The target was a DUF4242 domain-containing protein from Mycobacteriaceae.

Target sequence: MTVPVPCYLVEWYHSVTDEPLDDTAARLKDSAVSMSAQGSRVQLLNLLSVPTDEVLFAVFTADSASTVAQTCDRAGFPPQRVSTATEVDVLRAP

Starting minibinder: SPPPSRAESKAAFVLLKEFAREYGFSQREANRIADRAFREWKRRGGSAEALEEIIEKYAREFQ

All structures and binding outcomes here are computed predictions, with no measurements behind them.

Lys10Asn + Val14Lys, in the binder's first helix, underperformed the starting sequence in silico. Lys10 had rested against target Tyr13 and Val55 and hydrogen-bonded to the backbone of target Asp53 and Glu54, while Val14 had made no lasting contact. The variant could not be placed reliably on the target, leaving the roles of the new side chains unknown. The starting design remained the parent sequence.

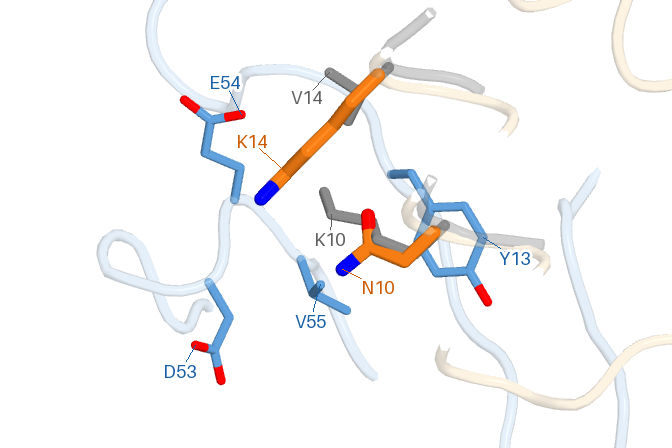
Lys10Asn + Val14Lys near target Tyr13, Asp53, Glu54 and Val55, with old side chains gray, new ones orange and target residues blue. Dashes in these pictures mark polar contacts in a single prediction; the description keeps to bonds found in a majority of the models.

Arg28Lys, in the second helix, performed on a par with the parent sequence. Arg28 had lacked a steady partner, whereas Lys28 lay against target Asp18, and binder Lys17 gained a salt bridge to target Glu54. These contacts brought no clear predicted benefit, and the mutation, which preserved the positive charge, was not kept.

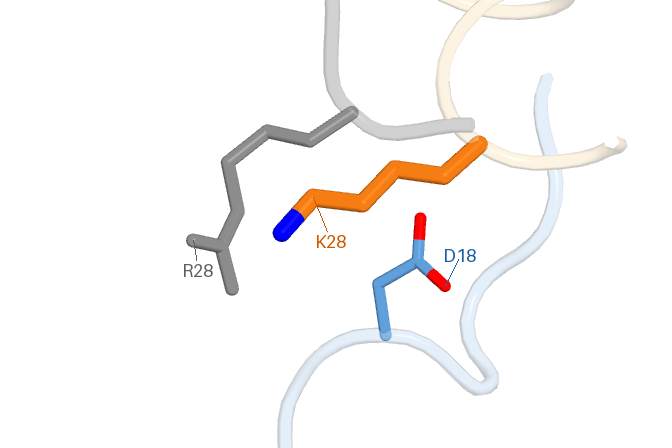
Arg28Lys beside target Asp18.

Phe13Ile + Arg39Lys underperformed and was discarded. In the first helix, Phe13 had packed against target Tyr13 and Gln80; in the second, Arg39 had only grazed target Pro78. No dependable complex emerged for the variant. Losing the broad aromatic face seemed a likelier cause than exchanging one peripheral positive residue for another, although the two were not separated.

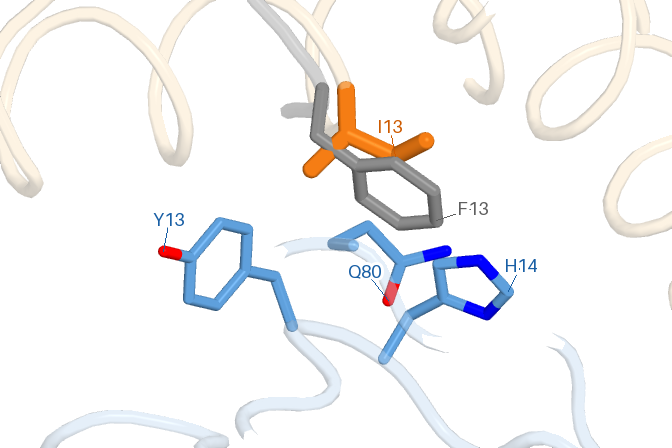
Phe13Ile among target Tyr13, His14 and Gln80.

Ser9Asp + Arg39Glu outperformed the parent sequence in silico and replaced it. Asp9, in the first helix, kept serine's contact with target Tyr13 and added a salt bridge to Arg81 on a target strand. Binder Ser5 gained a backbone hydrogen bond to the same arginine, while Glu39 had no steady partner and binder Phe38 lost contact with target Tyr13. The new charge pair was a plausible source of the gain, though reversing the charge at position 39 may also have helped.

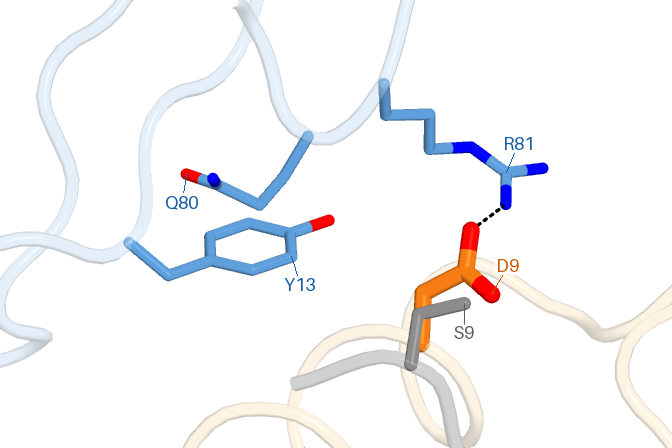
Ser9Asp with target Tyr13, Gln80 and Arg81.

With Asp9Glu + Asp35Thr, the variant underperformed the new parent sequence. The longer Glu9 still paired with target Arg81 but no longer lay against target Tyr13, and binder Pro4 and Ser5 lost their backbone hydrogen bonds to that arginine. In the second helix, Asp35 had hydrogen-bonded to target His14 and Gln80, whereas Thr35 merely brushed target Pro78 and Gln80. Binder Phe38 regained target Tyr13, but neither this nor the surviving salt bridge appeared to offset the losses.

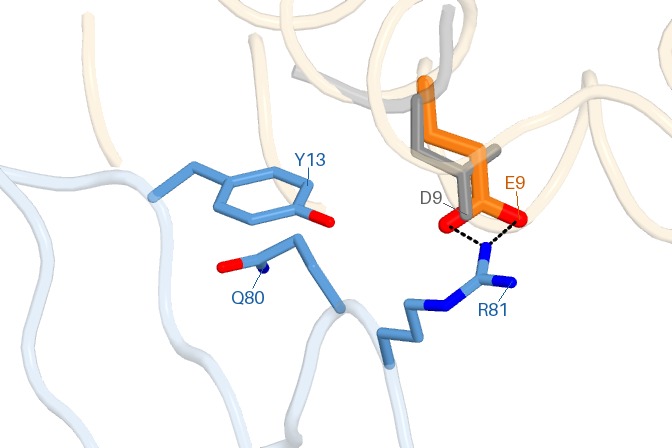
Asp9Glu with target Tyr13, Gln80 and Arg81.

Ser5Leu + Asp9Trp + Phe13Ser underperformed by a wide margin. Ser5, in the binder's opening loop, and Asp9 had both held target Arg81, and Phe13 had touched target Tyr13, His14 and Gln80. The variant had no credible docked position, perhaps because it gave up a salt bridge and a well-seated aromatic ring at once.

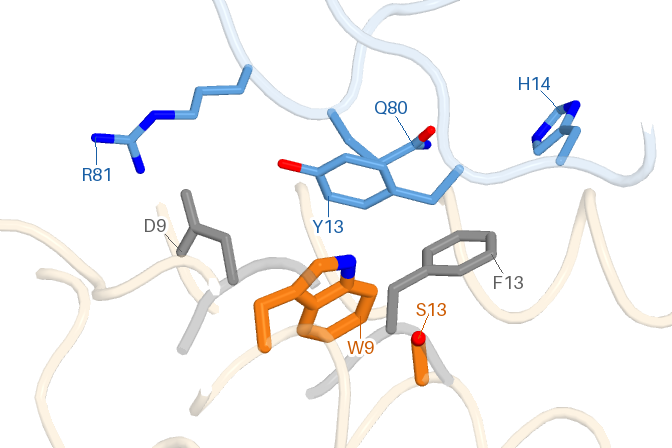
Asp9Trp + Phe13Ser overlaid on the parent's pose, near target Tyr13, His14, Gln80 and Arg81.

The second-helix mutations Gln27Thr + Arg36Glu + Phe38His underperformed in silico. Thr27 lost glutamine's faint contacts with target Ser15, Thr17 and Asp18, position 36 had no steady partner in either form, and His38 met target Gln80 as phenylalanine had. Binder Arg6 even gained a hydrogen bond to target Ser83, and binder Lys17 a salt bridge to target Glu54. The contacts did not explain the decline.

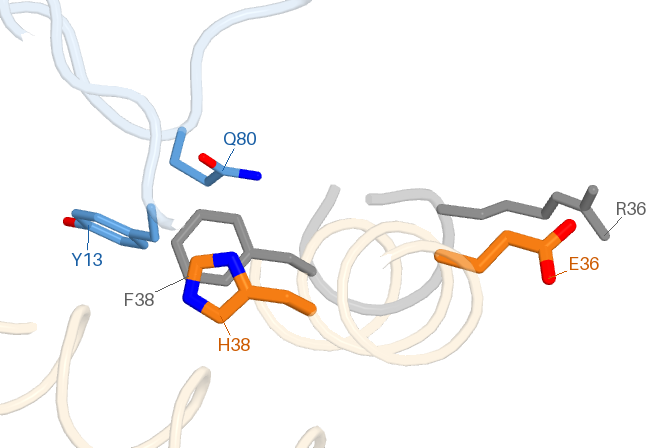
Phe38His + Arg36Glu, shown with target Tyr13 and Gln80.

Ser5Asp + Arg6Lys + Asp35Ala heavily underperformed the parent sequence. Arg6, early in the first helix, had formed a salt bridge with target Glu11 and lain against target Arg81, which also bonded to the backbone of binder Ser5. Lysine kept the charge but lacked arginine's flat, branched tip, and alanine could not reproduce Asp35's hydrogen bonds to target His14 and Gln80. Without a trustworthy model of the complex, no single mutation could be blamed.

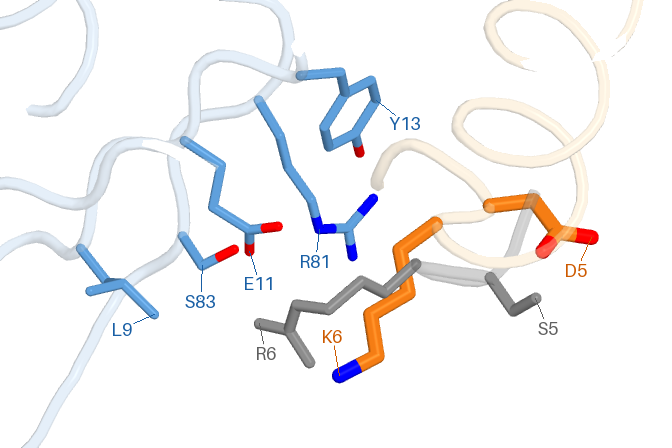
Arg6Lys + Ser5Asp near target Glu11, Tyr13, Arg81 and Ser83.

Phe13Ile + Asp35Leu underperformed severely in silico. Both original side chains had contacted target His14 and Gln80, with Phe13 also reaching target Tyr13, and the variant's placement was uncertain. Isoleucine at binder position 13 had now fared poorly with different companion mutations, suggesting that hydrophobicity alone could not stand in for the ring.

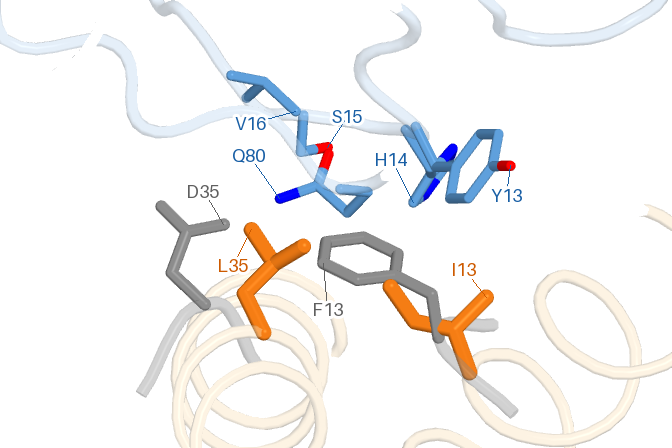
Phe13Ile + Asp35Leu near target Tyr13, His14 and Gln80.

Asn31Leu + Asp35Tyr, a turn apart on the second helix, underperformed the parent sequence. Leu31 stayed against target His14 but lost asparagine's hydrogen bond to target Asp18. Tyr35 kept a hydrogen bond to target His14 and reached target Pro78, while giving up the bond to target Gln80. The salt bridge from binder Lys17 to target Glu54 appeared again. Tyrosine may have been too bulky here, although its effect was not isolated.

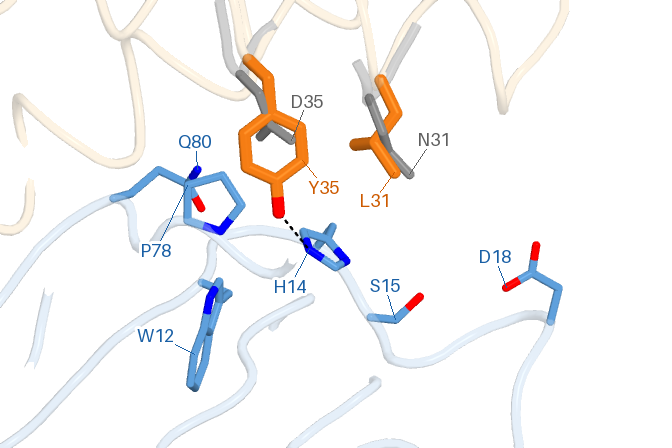
Asp35Tyr + Asn31Leu with target His14, Asp18, Pro78 and Gln80.

Asp35Val alone outperformed the parent sequence in silico and was carried forward. Valine gave up the hydrogen bonds to target His14 and Gln80 but remained against the histidine, and binder Lys17 paired with target Glu54. Aspartate's bonds were therefore dispensable in the model. A compact nonpolar side chain may have covered this spot without the cost of stripping water from a carboxylate.

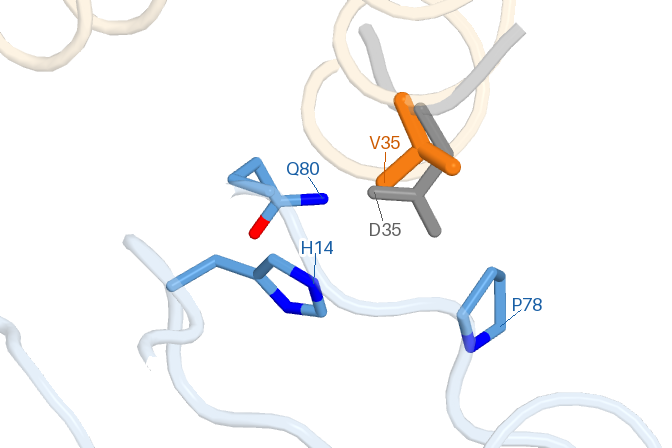
Asp35Val with target His14, Pro78 and Gln80.

For Pro4Asp + Phe13Val + Phe38Ser, the result was a large underperformance. The backbone of Pro4 had bonded to target Arg81, both phenylalanines had leaned on target Gln80, and Phe13 had also met target Tyr13 and His14. No convincing bound arrangement was found. Removing both rings probably took away much of the packing surface, and replacing proline may have loosened the binder's loop.

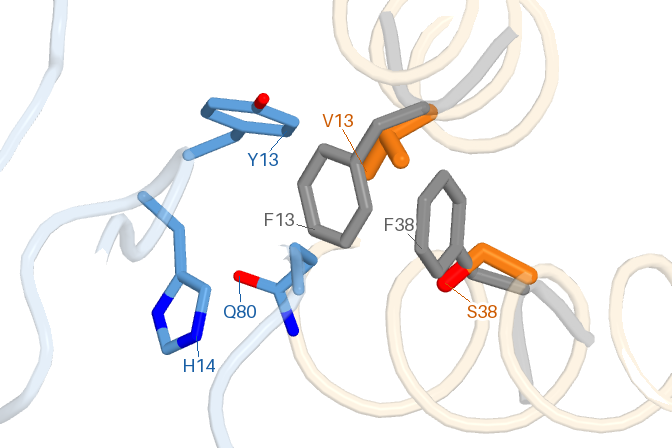
Phe13Val + Phe38Ser superimposed on the parent's pose, with target Tyr13, His14 and Gln80.

Arg6Tyr + Asp9Phe + Arg28Asn greatly underperformed in silico. In the parent sequence, these residues had formed salt bridges with target Glu11, Arg81 and Asp18, respectively. All the replacements were neutral, and the variant could not be docked with confidence, consistent with a collective need for complementary charges.

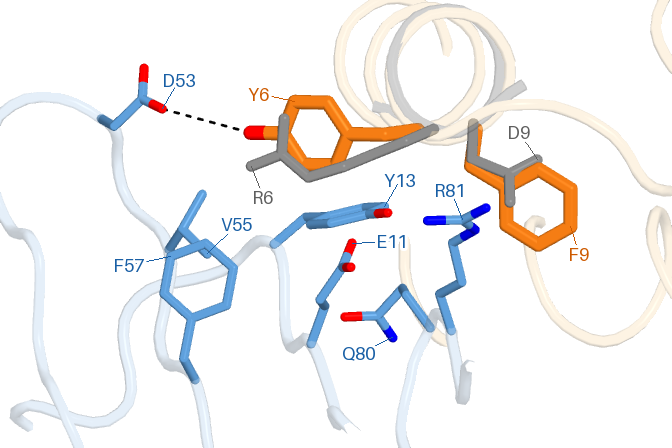
Arg6Tyr + Asp9Phe near target Glu11, Tyr13 and Arg81.

Lys17Arg + Gln27Thr + Arg28Lys outperformed the parent sequence, and all three mutations were kept. Arg17, in the first helix, preserved the salt bridge to target Glu54. Thr27 skimmed target Ser15, where glutamine had lacked a steady contact, and Lys28 reduced a salt bridge with target Asp18 to a light touch. Binder Asp9 also slipped off target Tyr13. Arginine may have paired more favorably with the glutamate, but the contacts offered no clear reason for the gain.

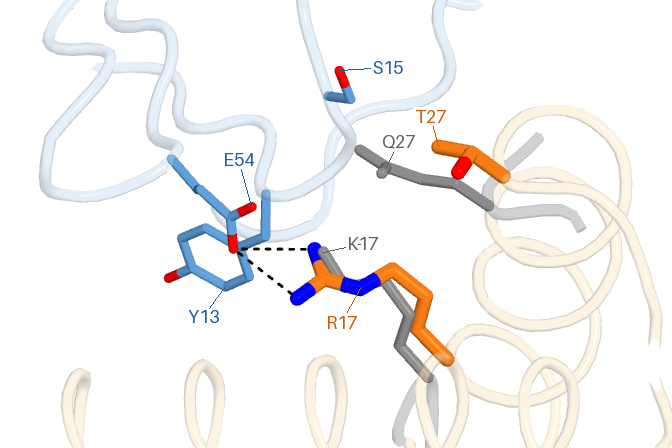
Lys17Arg + Gln27Thr with target Tyr13, Ser15 and Glu54.

The variant carrying Phe13Ile + Asn31Tyr + Phe38His underperformed sharply. Phe13 had been nestled among target Tyr13, His14 and Gln80, with binder Asn31 also on the histidine and binder Phe38 on the glutamine. The new complex was too uncertain to interpret, but the outcome agreed with earlier losses of Phe13.

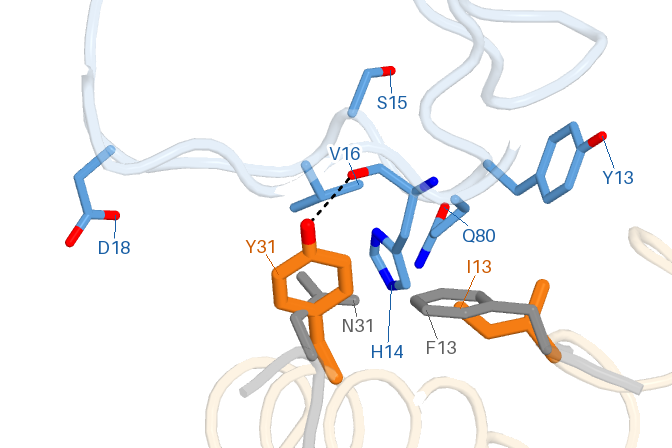
Phe13Ile + Asn31Tyr near target Tyr13, His14, Asp18 and Gln80.

Ser5Glu + Phe13Gln underperformed the parent sequence by a large margin in silico. Ser5 had been only lightly in touch with target Arg81, so exchanging the well-packed Phe13 ring for a flexible polar amide seemed the stronger explanation. The variant had no reliable placement, and a cost from the added negative charge remained possible.

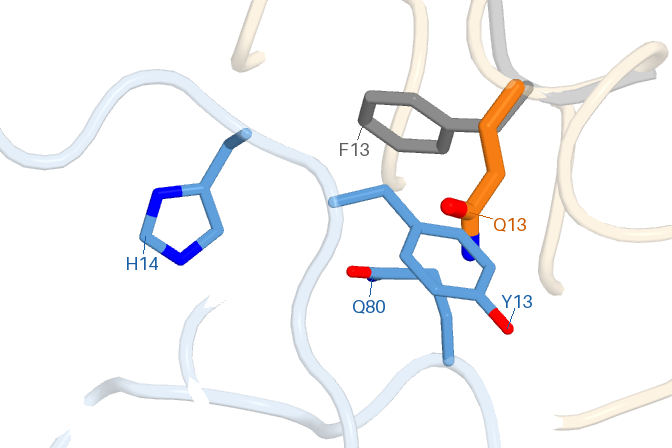
Phe13Gln laid over the parent's pose, among target Tyr13, His14 and Gln80.

Ser5Asp + Lys28Asp strongly underperformed. The original residues had made only glancing contacts, with target Arg81 and Asp18 respectively, yet the variant lacked a well-defined binding mode. Asp28 may have been repelled by target Asp18. An acidic residue at binder position 5 had also featured in earlier steep declines, so either mutation could have contributed.

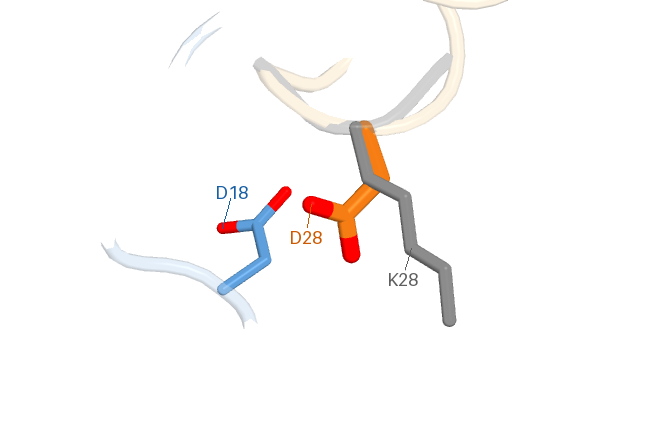
Lys28Asp overlaid on the parent's pose, beside target Asp18.

Lys10Asn + Val14Lys + Asn31Ile outperformed in silico and became the parent sequence. Asn10 stayed against target Tyr13 but gave up lysine's contacts with target Val55 and Asp53. One helical turn along, Lys14 replaced an unengaged valine and hydrogen-bonded to the backbone of target Tyr13, Asp53 and Glu54, a suitable role for an amine that can donate to several carbonyls. Ile31 retained the contact with target His14, and binder Asp9 returned to target Tyr13. The same mutations at positions 10 and 14 had underperformed in the starting design, so their value apparently depended on Ile31, the mutations adopted in between, or both.

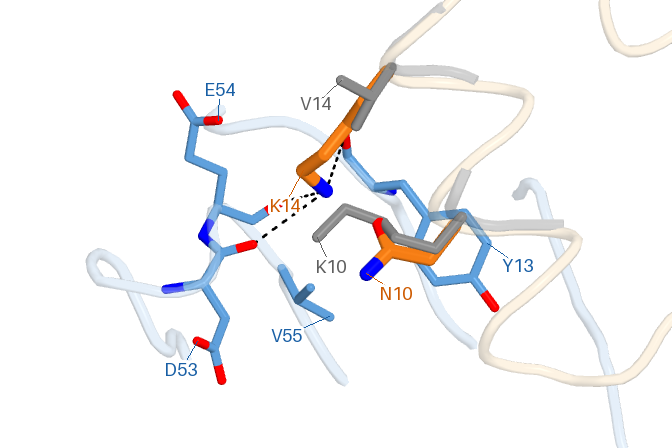
Lys10Asn + Val14Lys with target Tyr13, Asp53, Glu54 and Val55.

Arg17Glu + Glu39Gln underperformed drastically and was dropped. Glu17 lost arginine's salt bridge to target Glu54 and only brushed target Tyr13 and His14. The bridge between binder Lys28 and target Asp18, present in this parent sequence, also disappeared. Position 39 grazed target Pro78 before and after, which made the charge reversal at position 17 the more likely cause.

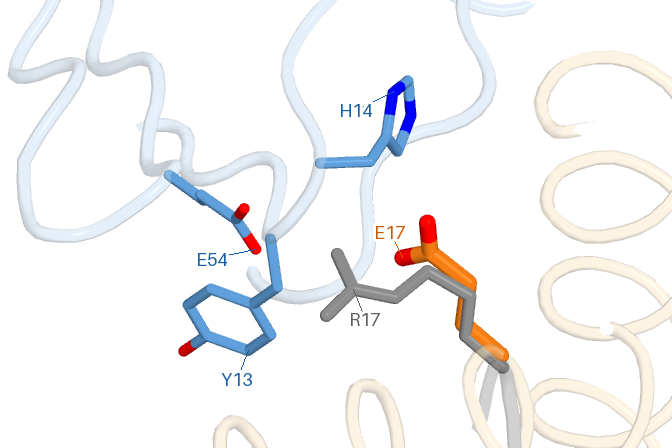
Arg17Glu with target Tyr13, His14 and Glu54.

The best design carried Ser9Asp + Lys10Asn + Val14Lys + Lys17Arg + Gln27Thr + Arg28Lys + Asn31Ile + Asp35Val + Arg39Glu. It far outperformed the starting sequence in silico, and its interface was predicted with confidence.

Final sequence: SPPPSRAEDNAAFKLLREFAREYGFSTKEAIRIAVRAFEEWKRRGGSAEALEEIIEKYAREFQ

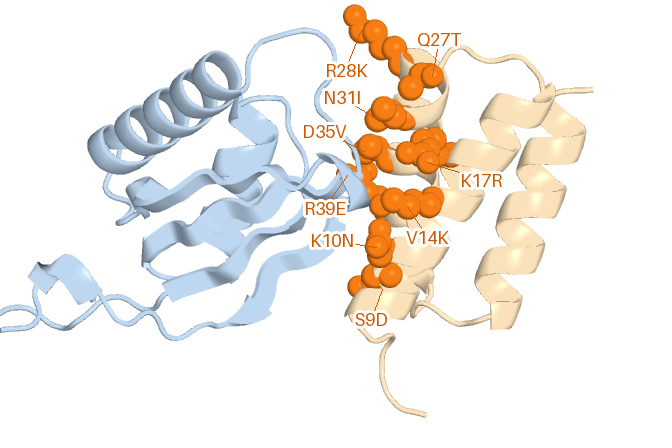
The whole final complex, with the target pale blue, the binder pale orange and side chains that differ from the start as orange spheres.

The predictions favored a binder built around Phe13, its ring set against target Tyr13, His14 and Gln80. Nonpolar side chains on the second helix extended this patch, with Ile31 on target His14, Val35 on target Pro78 and Phe38 on target Gln80. Complementary charges surrounded it: binder Arg6, Asp9, Arg17 and Lys28 paired with target Glu11, Arg81, Glu54 and Asp18, respectively. The backbone of binder Pro4 and Ser5 also held target Arg81. In the final background, binder Lys14 bonded to the target backbone while binder Asn10 rested on target Tyr13.

The predictions disfavored smaller or polar replacements for Phe13, longer or aromatic residues at binder position 9, acids at positions 5, 17 and 28, and the loss of Arg6 or Phe38. Those cautions came from combined mutations and remained inferences, whereas the predicted preference for valine over aspartate at position 35 was tested on its own.